# Nanobody replacements against TraF

The target is the conjugal transfer protein TraF from Enterobacteriaceae, possibly just one domain of it, and the binder is a 125-residue nanobody. Every structure here is computed, and every verdict on binding comes from a prediction about the interface, not a measurement.

Target sequence: VNLKNYKLVLFMQSRCGYCQQFDPLLKRVTAQLGLDVFPYTLDGMGDVSFPDAIPATEAVIRDMWSNMRPVTPAAFLVEVNTLKTLPLLYGIVDEQTLRLRIDEGLGFANASGTGVKSKTGSEK

Starting nanobody: QVQLVESGGGSVQAGGSLRLSCAASGKTGSTALYGWFRQAPGKEREGVAALLRIIDLTYYADSVKGRFTVSLDNAKNTVYLQMNSLKPEDTALYYCAARGGFIGANTKASNFDYWGQGTQVTVSA

Numbering runs sequentially along each chain and follows no antibody scheme.

The starting design sits on the target through two loops. In CDR2, Leu52, Ile54, Ile55, Leu57 and Tyr59 cover a largely nonpolar surface that includes the target's Val9, Phe38, Tyr40, Val78 and Leu83. In CDR3, Phe102 lies against the target's Met64, Phe76 and Val78, while Gly104 and Ala105 make backbone hydrogen bonds with its strand residue Thr85. Each round changes the current lead, meaning the best design so far.

## CDR2 and CDR3 on the target's strands

Round 1 introduces L57K and Y59K, and the variant is likely to bind far less avidly than the starting design. Leu57 originally touches the target's Val80 and Leu83, and Tyr59 its Asn81 and Leu83. With the lysines, no reliable pose emerges. Two charges probably make a poor cover for this nonpolar patch, and neither is kept.

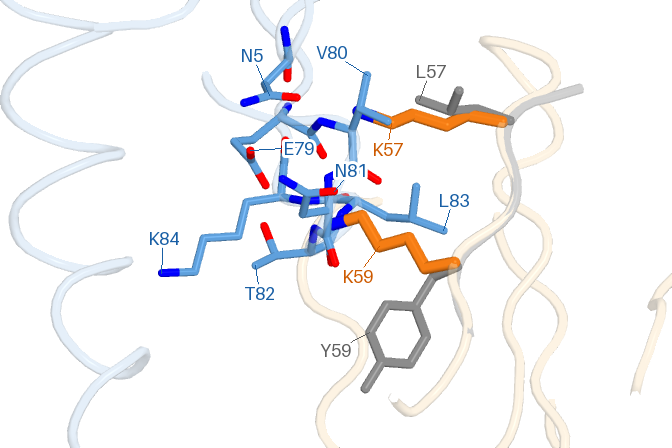
L57K and Y59K, laid onto the earlier pose near the target's Val80, Asn81 and Leu83, with old side chains gray, new ones orange and target residues blue. In every panel, a dashed line is a polar contact in that particular model; the text follows the consensus of the predictions, so the two can differ.

Round 2 brings I54L and G104Y, which appear in the prediction to boost binding. Leu54 keeps the backbone hydrogen bond and packing with the target's Tyr40, and exchanges Met64 for Phe11 and Val60. Tyr104 preserves the bonds to Thr85 and adds a ring against the target's Leu86 and Pro87. Covering surface that glycine leaves bare is a plausible gain, though the credit cannot be divided. Both replacements enter the current lead.

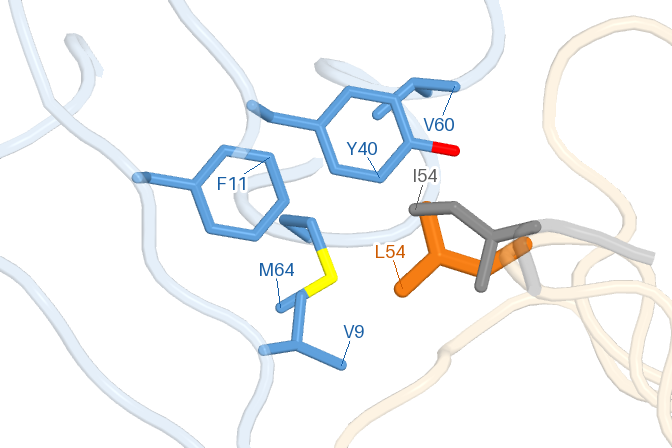
I54L beside the target's Phe11, Tyr40, Val60 and Met64.

Round 3 makes F102L and T107S, which are predicted to impair binding. Leu102 still reaches the target's Met64 and Thr85 and touches Asp63, but loses Phe76, Val78 and a hydrogen bond to Thr85. The binder's Tyr104 and Ala105 each lose a Thr85 bond too. Ser107 gains hydrogen bonds to the target's Thr82, apparently too little to make up for the missing ring. The pair is dropped.

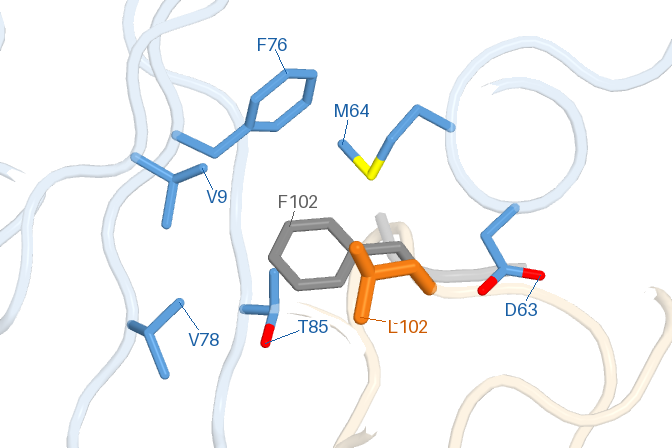
F102L among the target's Met64, Phe76, Val78 and Thr85.

Round 4 combines I55L and G100R, and this variant is expected to bind more avidly than the current lead. Leu55 meets the same target residues as isoleucine: Lys7, Val9, Phe38 and Val78. Position 100 only grazes the target's Asp63 as either glycine or arginine. The contacts do not explain the gain. Both replacements carry forward.

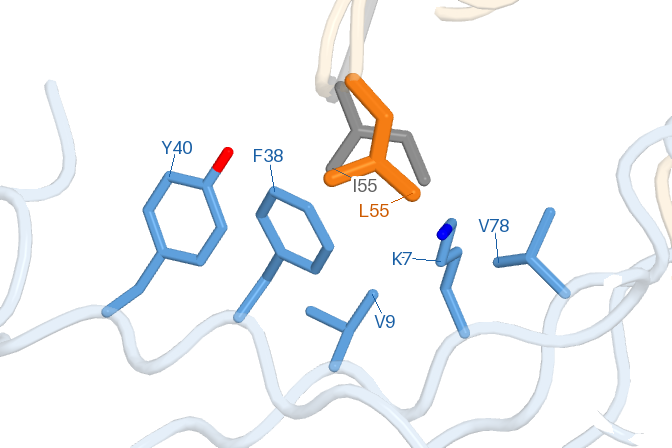
I55L beside the target's Lys7, Val9, Phe38 and Val78.

## The rim and the Thr85 strand

Round 5 tries N106W and T107F, which in the model severely compromise binding. In the current lead, Asn106 rests on the target's Lys84 and Thr107 on its Leu83. The variant has no dependable pose, perhaps because two large rings crowd a loop running close to the strand. The current lead stands.

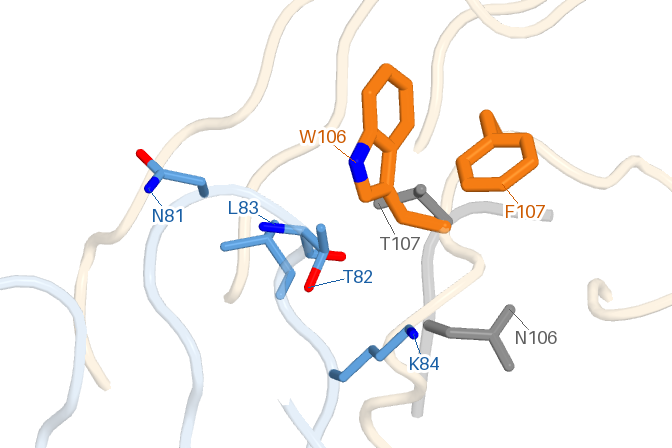
N106W and T107F, laid onto the earlier pose near the target's Thr82, Leu83 and Lys84.

Round 6 introduces G29S and A105K, with a large predicted loss of binding. Gly29 only brushes the target's Ala59 and Asp63, whereas Ala105 both touches and hydrogen-bonds to Thr85. The variant cannot be placed with confidence. A long lysine may not fit where the backbones meet, although the serine could also contribute. Both are set aside.

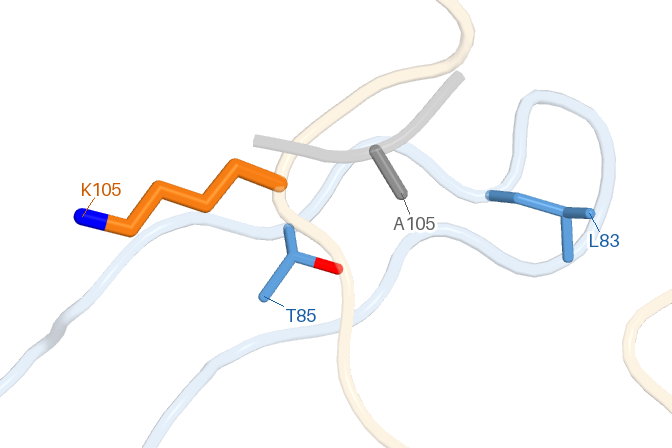
A105K near the target's Leu83 and Thr85.

In round 7, the L33M and R53Q variant is likely to bind about as well as the current lead. Met33 settles against the target's Leu83, which leucine hardly reaches. Gln53 has no consistent partner, giving up arginine's faint contact with the target's Ala59 and Asp63. These marginal changes seem to matter little, or to cancel, and the current lead is unchanged.

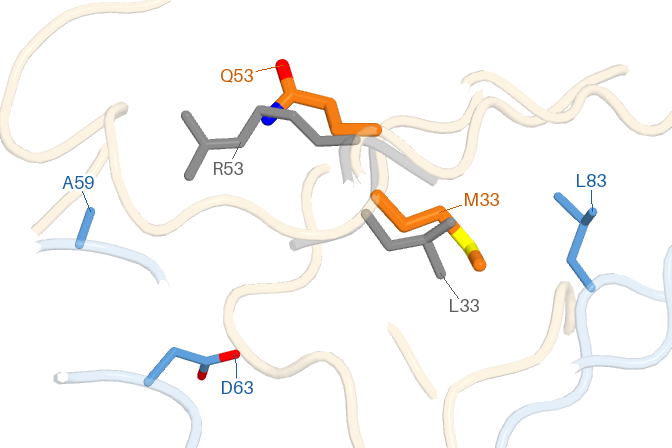
L33M and R53Q with the target's Ala59, Asp63 and Leu83.

Round 8 pairs S30R with L52V, and the computation suggests that binding suffers badly. Beforehand, Ser30 lies against the target's Arg62 and Leu52 against its Val78. Afterward, the pose is uncertain. Arginine beside arginine may repel, and the shorter valine may fall short of Val78. Neither is retained.

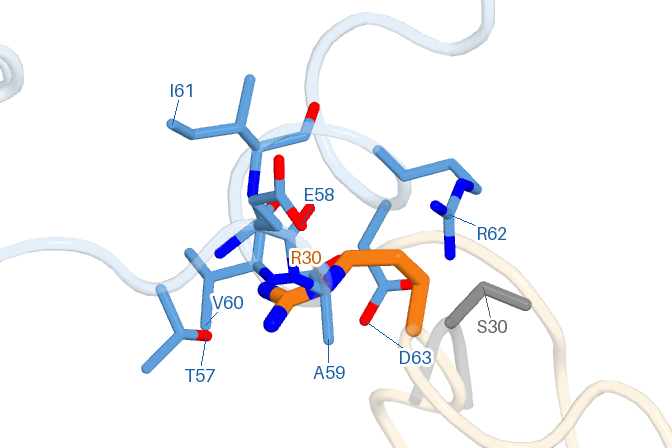
S30R, laid onto the earlier pose near the target's Ala59, Arg62 and Asp63.

Round 9 makes L52E and Y104S, which are predicted to impair binding greatly. No trustworthy pose results. Glutamate puts a charge where leucine meets the target's Val78, and serine removes the ring covering its Leu86 and Pro87. Either loss of nonpolar contact could be responsible, and the pair is discarded.

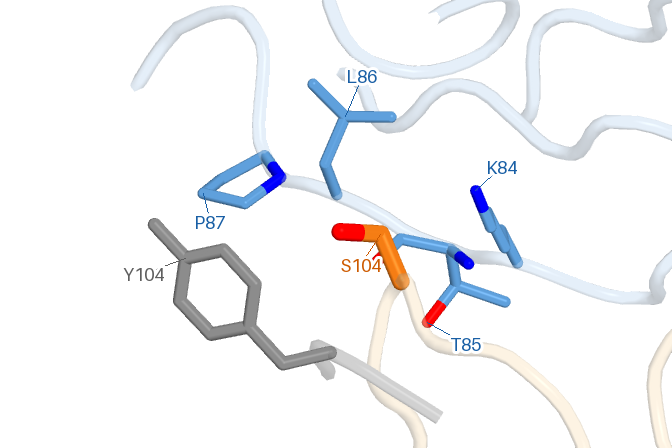
Y104S, laid onto the earlier pose beside the target's Thr85, Leu86 and Pro87.

## Around the target's Phe76, Pro87 and Tyr40

Round 10 tests I103A and A105I, a variant expected to bind much less avidly than the current lead. Ile103 normally sits on the target's Phe76 and Pro87, with Ala105 bonded to Thr85. Neither new residue holds a steady contact, and the binder shifts. The loop may need bulk at 103 and a small residue at 105, the opposite of this arrangement. Neither replacement stays.

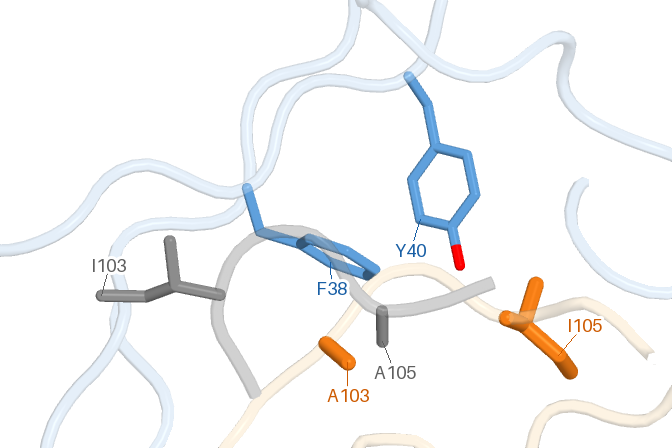
I103A and A105I, with the old binder laid onto the new pose and the target's Phe38 and Tyr40 drawn.

Round 11 brings L54A and I103M, which appear to compromise modelled binding. Ala54 retains the backbone bond to the target's Tyr40 but trades packing on Tyr40 and Val60 for Met64. Met103 keeps the target's Phe76 and reaches Tyr90 in place of Pro87. Both remain nonpolar, so a poorer fit is the likely cost. The current lead stands.

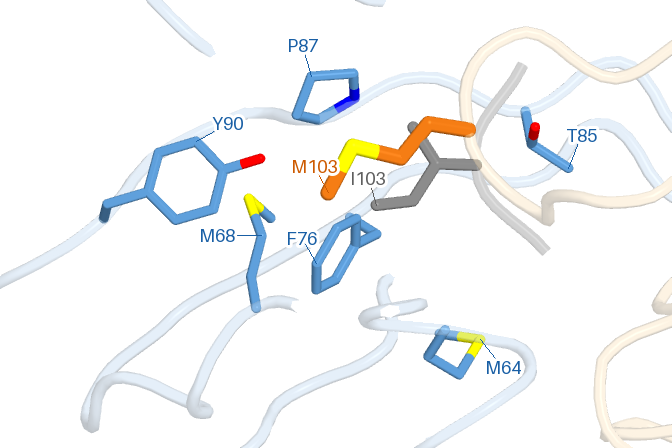
I103M near the target's Phe76, Pro87 and Tyr90.

Round 12 introduces L54N and Y104N, and predicted binding falls sharply. Both asparagines keep their backbone bonds, and Asn54 even adds a hydrogen bond to the target's Asp63. However, their predecessors' packing on the target's Tyr40, Val60, Leu86 and Pro87 disappears, and the binder's Leu55 leaves Lys7 and Val78. Hydrogen bonds seem a poor substitute for nonpolar contact here, and the pair is dropped.

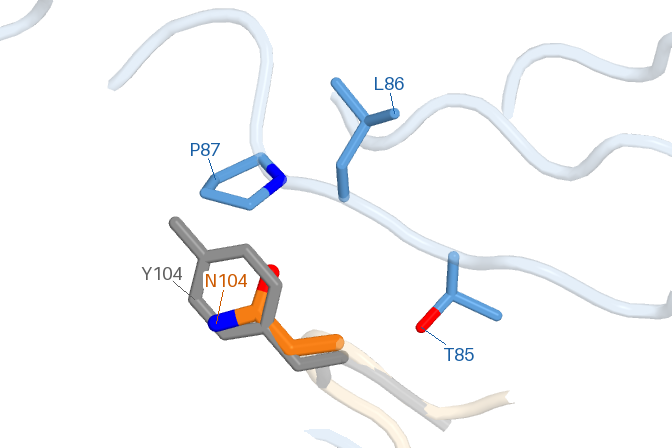
Y104N beside the target's Thr85, Leu86 and Pro87.

In round 13, the Y59D and Y104A variant is likely to bind far less avidly than the current lead. It removes two rings, one from the target's Leu83 and one from Leu86 and Pro87, and yields no credible pose. Serine, asparagine and alanine at 104 all accompany large losses, suggesting that the ring matters, though each comes with a second replacement. Both tyrosines stay.

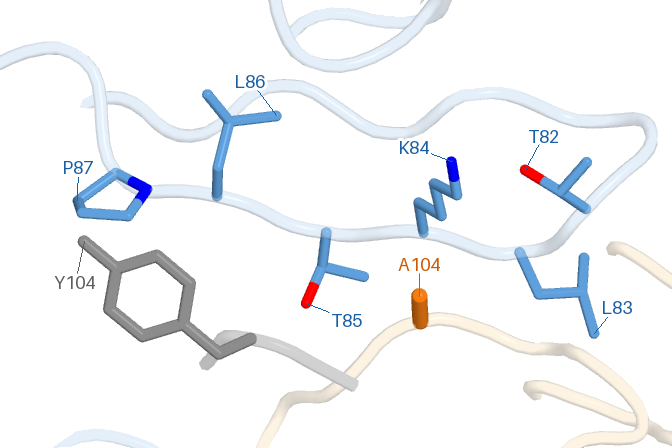
Y104A, laid onto the earlier pose near the target's Thr85, Leu86 and Pro87.

## Along the CDR2 loop

Round 14 makes R53W and T58F, which by the calculation weaken binding greatly. Trp53 loses arginine's slight contact with the target's Ala59 and Asp63, and Phe58, like threonine, only skims Val80 and Leu83. Elsewhere, the binder's Thr107 gains a bond to Thr82, but its Leu55 loses Lys7 and its Phe102 loses Val78. The rings may disturb the fit without adding useful contact. Neither is kept.

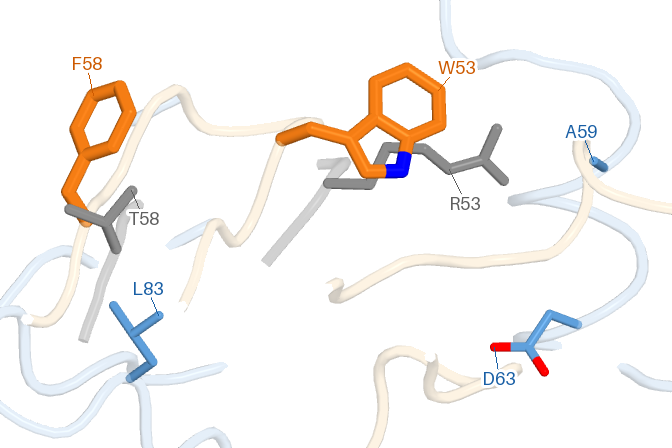
R53W and T58F with the target's Ala59, Asp63 and Leu83.

Round 15 introduces L55M and L57R, which are predicted to impair binding severely. The leucines cover the target's Lys7, Val9, Phe38, Val78, Val80 and Leu83, and without them the pose is unresolved. As in round 1, a charge at 57 is a plausible cause, but methionine's share is unknown. The leucines remain.

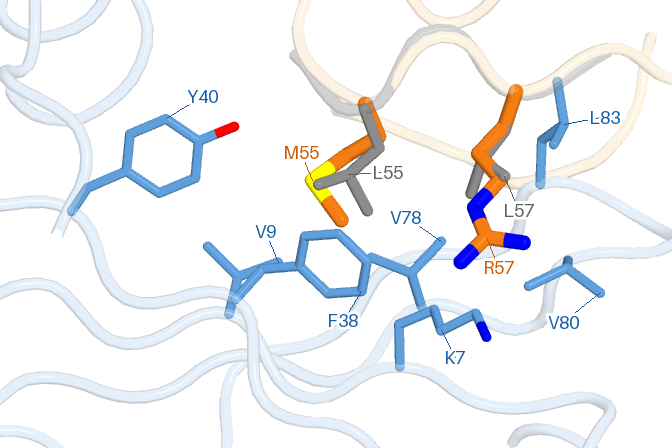
L55M and L57R, laid onto the earlier pose near the target's Val9, Phe38, Val78, Val80 and Leu83.

Round 16 pairs L51H with L52P, a variant expected to bind much less avidly than the current lead. Leu51 scarcely meets the target's Leu83, while Leu52 rests on Val78. No convincing pose forms. Proline may distort the loop and, like valine and glutamate, may fail to supply leucine's nonpolar reach. Both replacements are dropped.

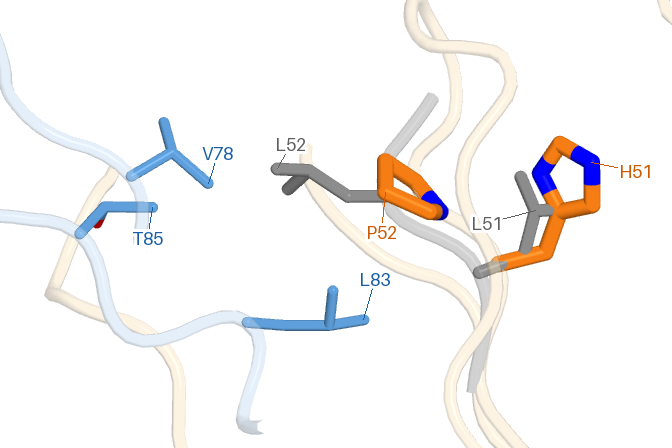
L51H and L52P, laid onto the earlier pose near the target's Val78, Leu83 and Thr85.

## CDR1 and the target's helix

Round 17 combines G29F with R100G, and the prediction points to stronger binding. Phe29 makes a backbone hydrogen bond to the target's Arg62, where glycine only grazes Ala59 and Asp63. The restored Gly100 remains marginal to Asp63. The binder's Leu52 gains contact with Thr85 and its Arg53 with Ala59, while Leu54 loses its Tyr40 bond, Leu55 loses Val78 and Asn106 loses Lys84. The ring itself shows no packing, so the benefit may come from a subtle reseating of the loops. Both replacements enter the current lead.

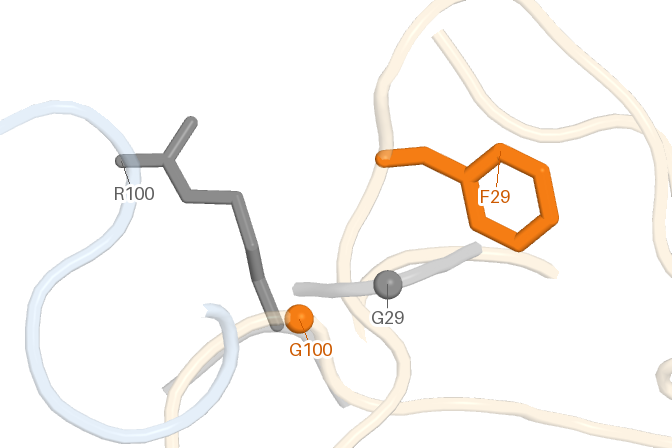
G29F and R100G, with the old binder laid onto the new pose and no target residue close enough to draw.

Round 18 makes F29L and Y59R, which are predicted to impair binding greatly. Leu29 loses the bond to the target's Arg62 and hardly reaches Asp63. Arg59 keeps contact with the target's Leu83, adds Thr82 and bonds to the backbone of Asn81. Yet the pose shifts, taking the binder's Ser30 off Arg62, Ala32 off Asp63 and Leu52 off Thr85. New contacts, including several from Ser30, apparently do not compensate. The current lead stands.

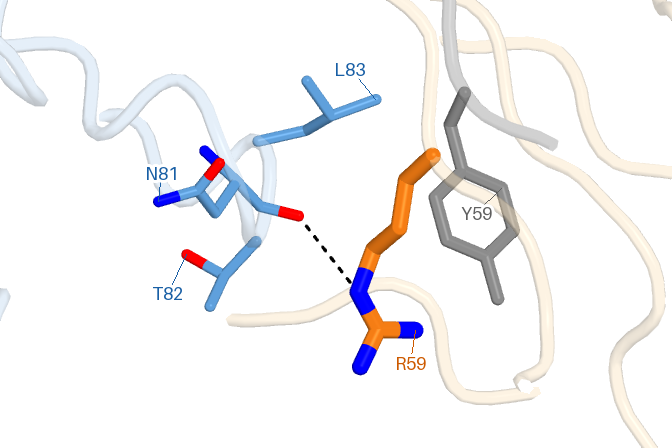
Y59R beside the target's Asn81, Thr82 and Leu83.

## The resulting interface

The best design is the round 17 variant, which differs from the start by G29F, I54L, I55L and G104Y. It is predicted to bind far better than the starting design, and its interface is modelled with confidence.

Final sequence: QVQLVESGGGSVQAGGSLRLSCAASGKTFSTALYGWFRQAPGKEREGVAALLRLLDLTYYADSVKGRFTVSLDNAKNTVYLQMNSLKPEDTALYYCAARGGFIYANTKASNFDYWGQGTQVTVSA

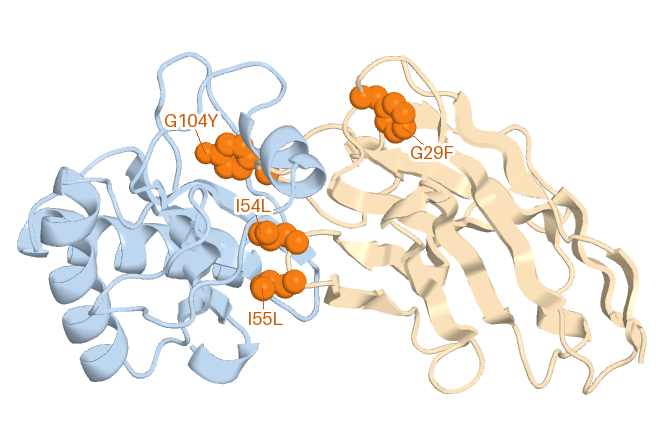
The whole final complex, with the target pale blue, the binder pale orange and side chains that differ from the start as orange spheres.

## What TraF asks of a binder

The predictions favor nonpolar coverage of the target's strands, though paired replacements leave each position's share uncertain. In CDR2, that means leucines at 52, 54, 55 and 57 and tyrosine at 59, spread over the target's Val9, Phe38, Tyr40, Val60, Val80, Leu83 and Thr85.

In CDR3, they favor Phe102 against the target's Met64, Phe76 and Val78, Ile103 against Phe76 and Pro87, and Tyr104 over Leu86 and Pro87. A small residue at 105 seems to suit the backbone pairing with Thr85. At the target's helix, the favored design has Phe29 bonding through its backbone to Arg62, Ser30 alongside, and Arg53 in a salt bridge with Asp63.

The predictions disfavor charges at binder positions 52, 57 and 59, small or polar residues at 54 and 104, and added bulk at 105 to 107 or at 53 and 58 together. On this surface, extra hydrogen bonds are not expected to repay lost nonpolar packing.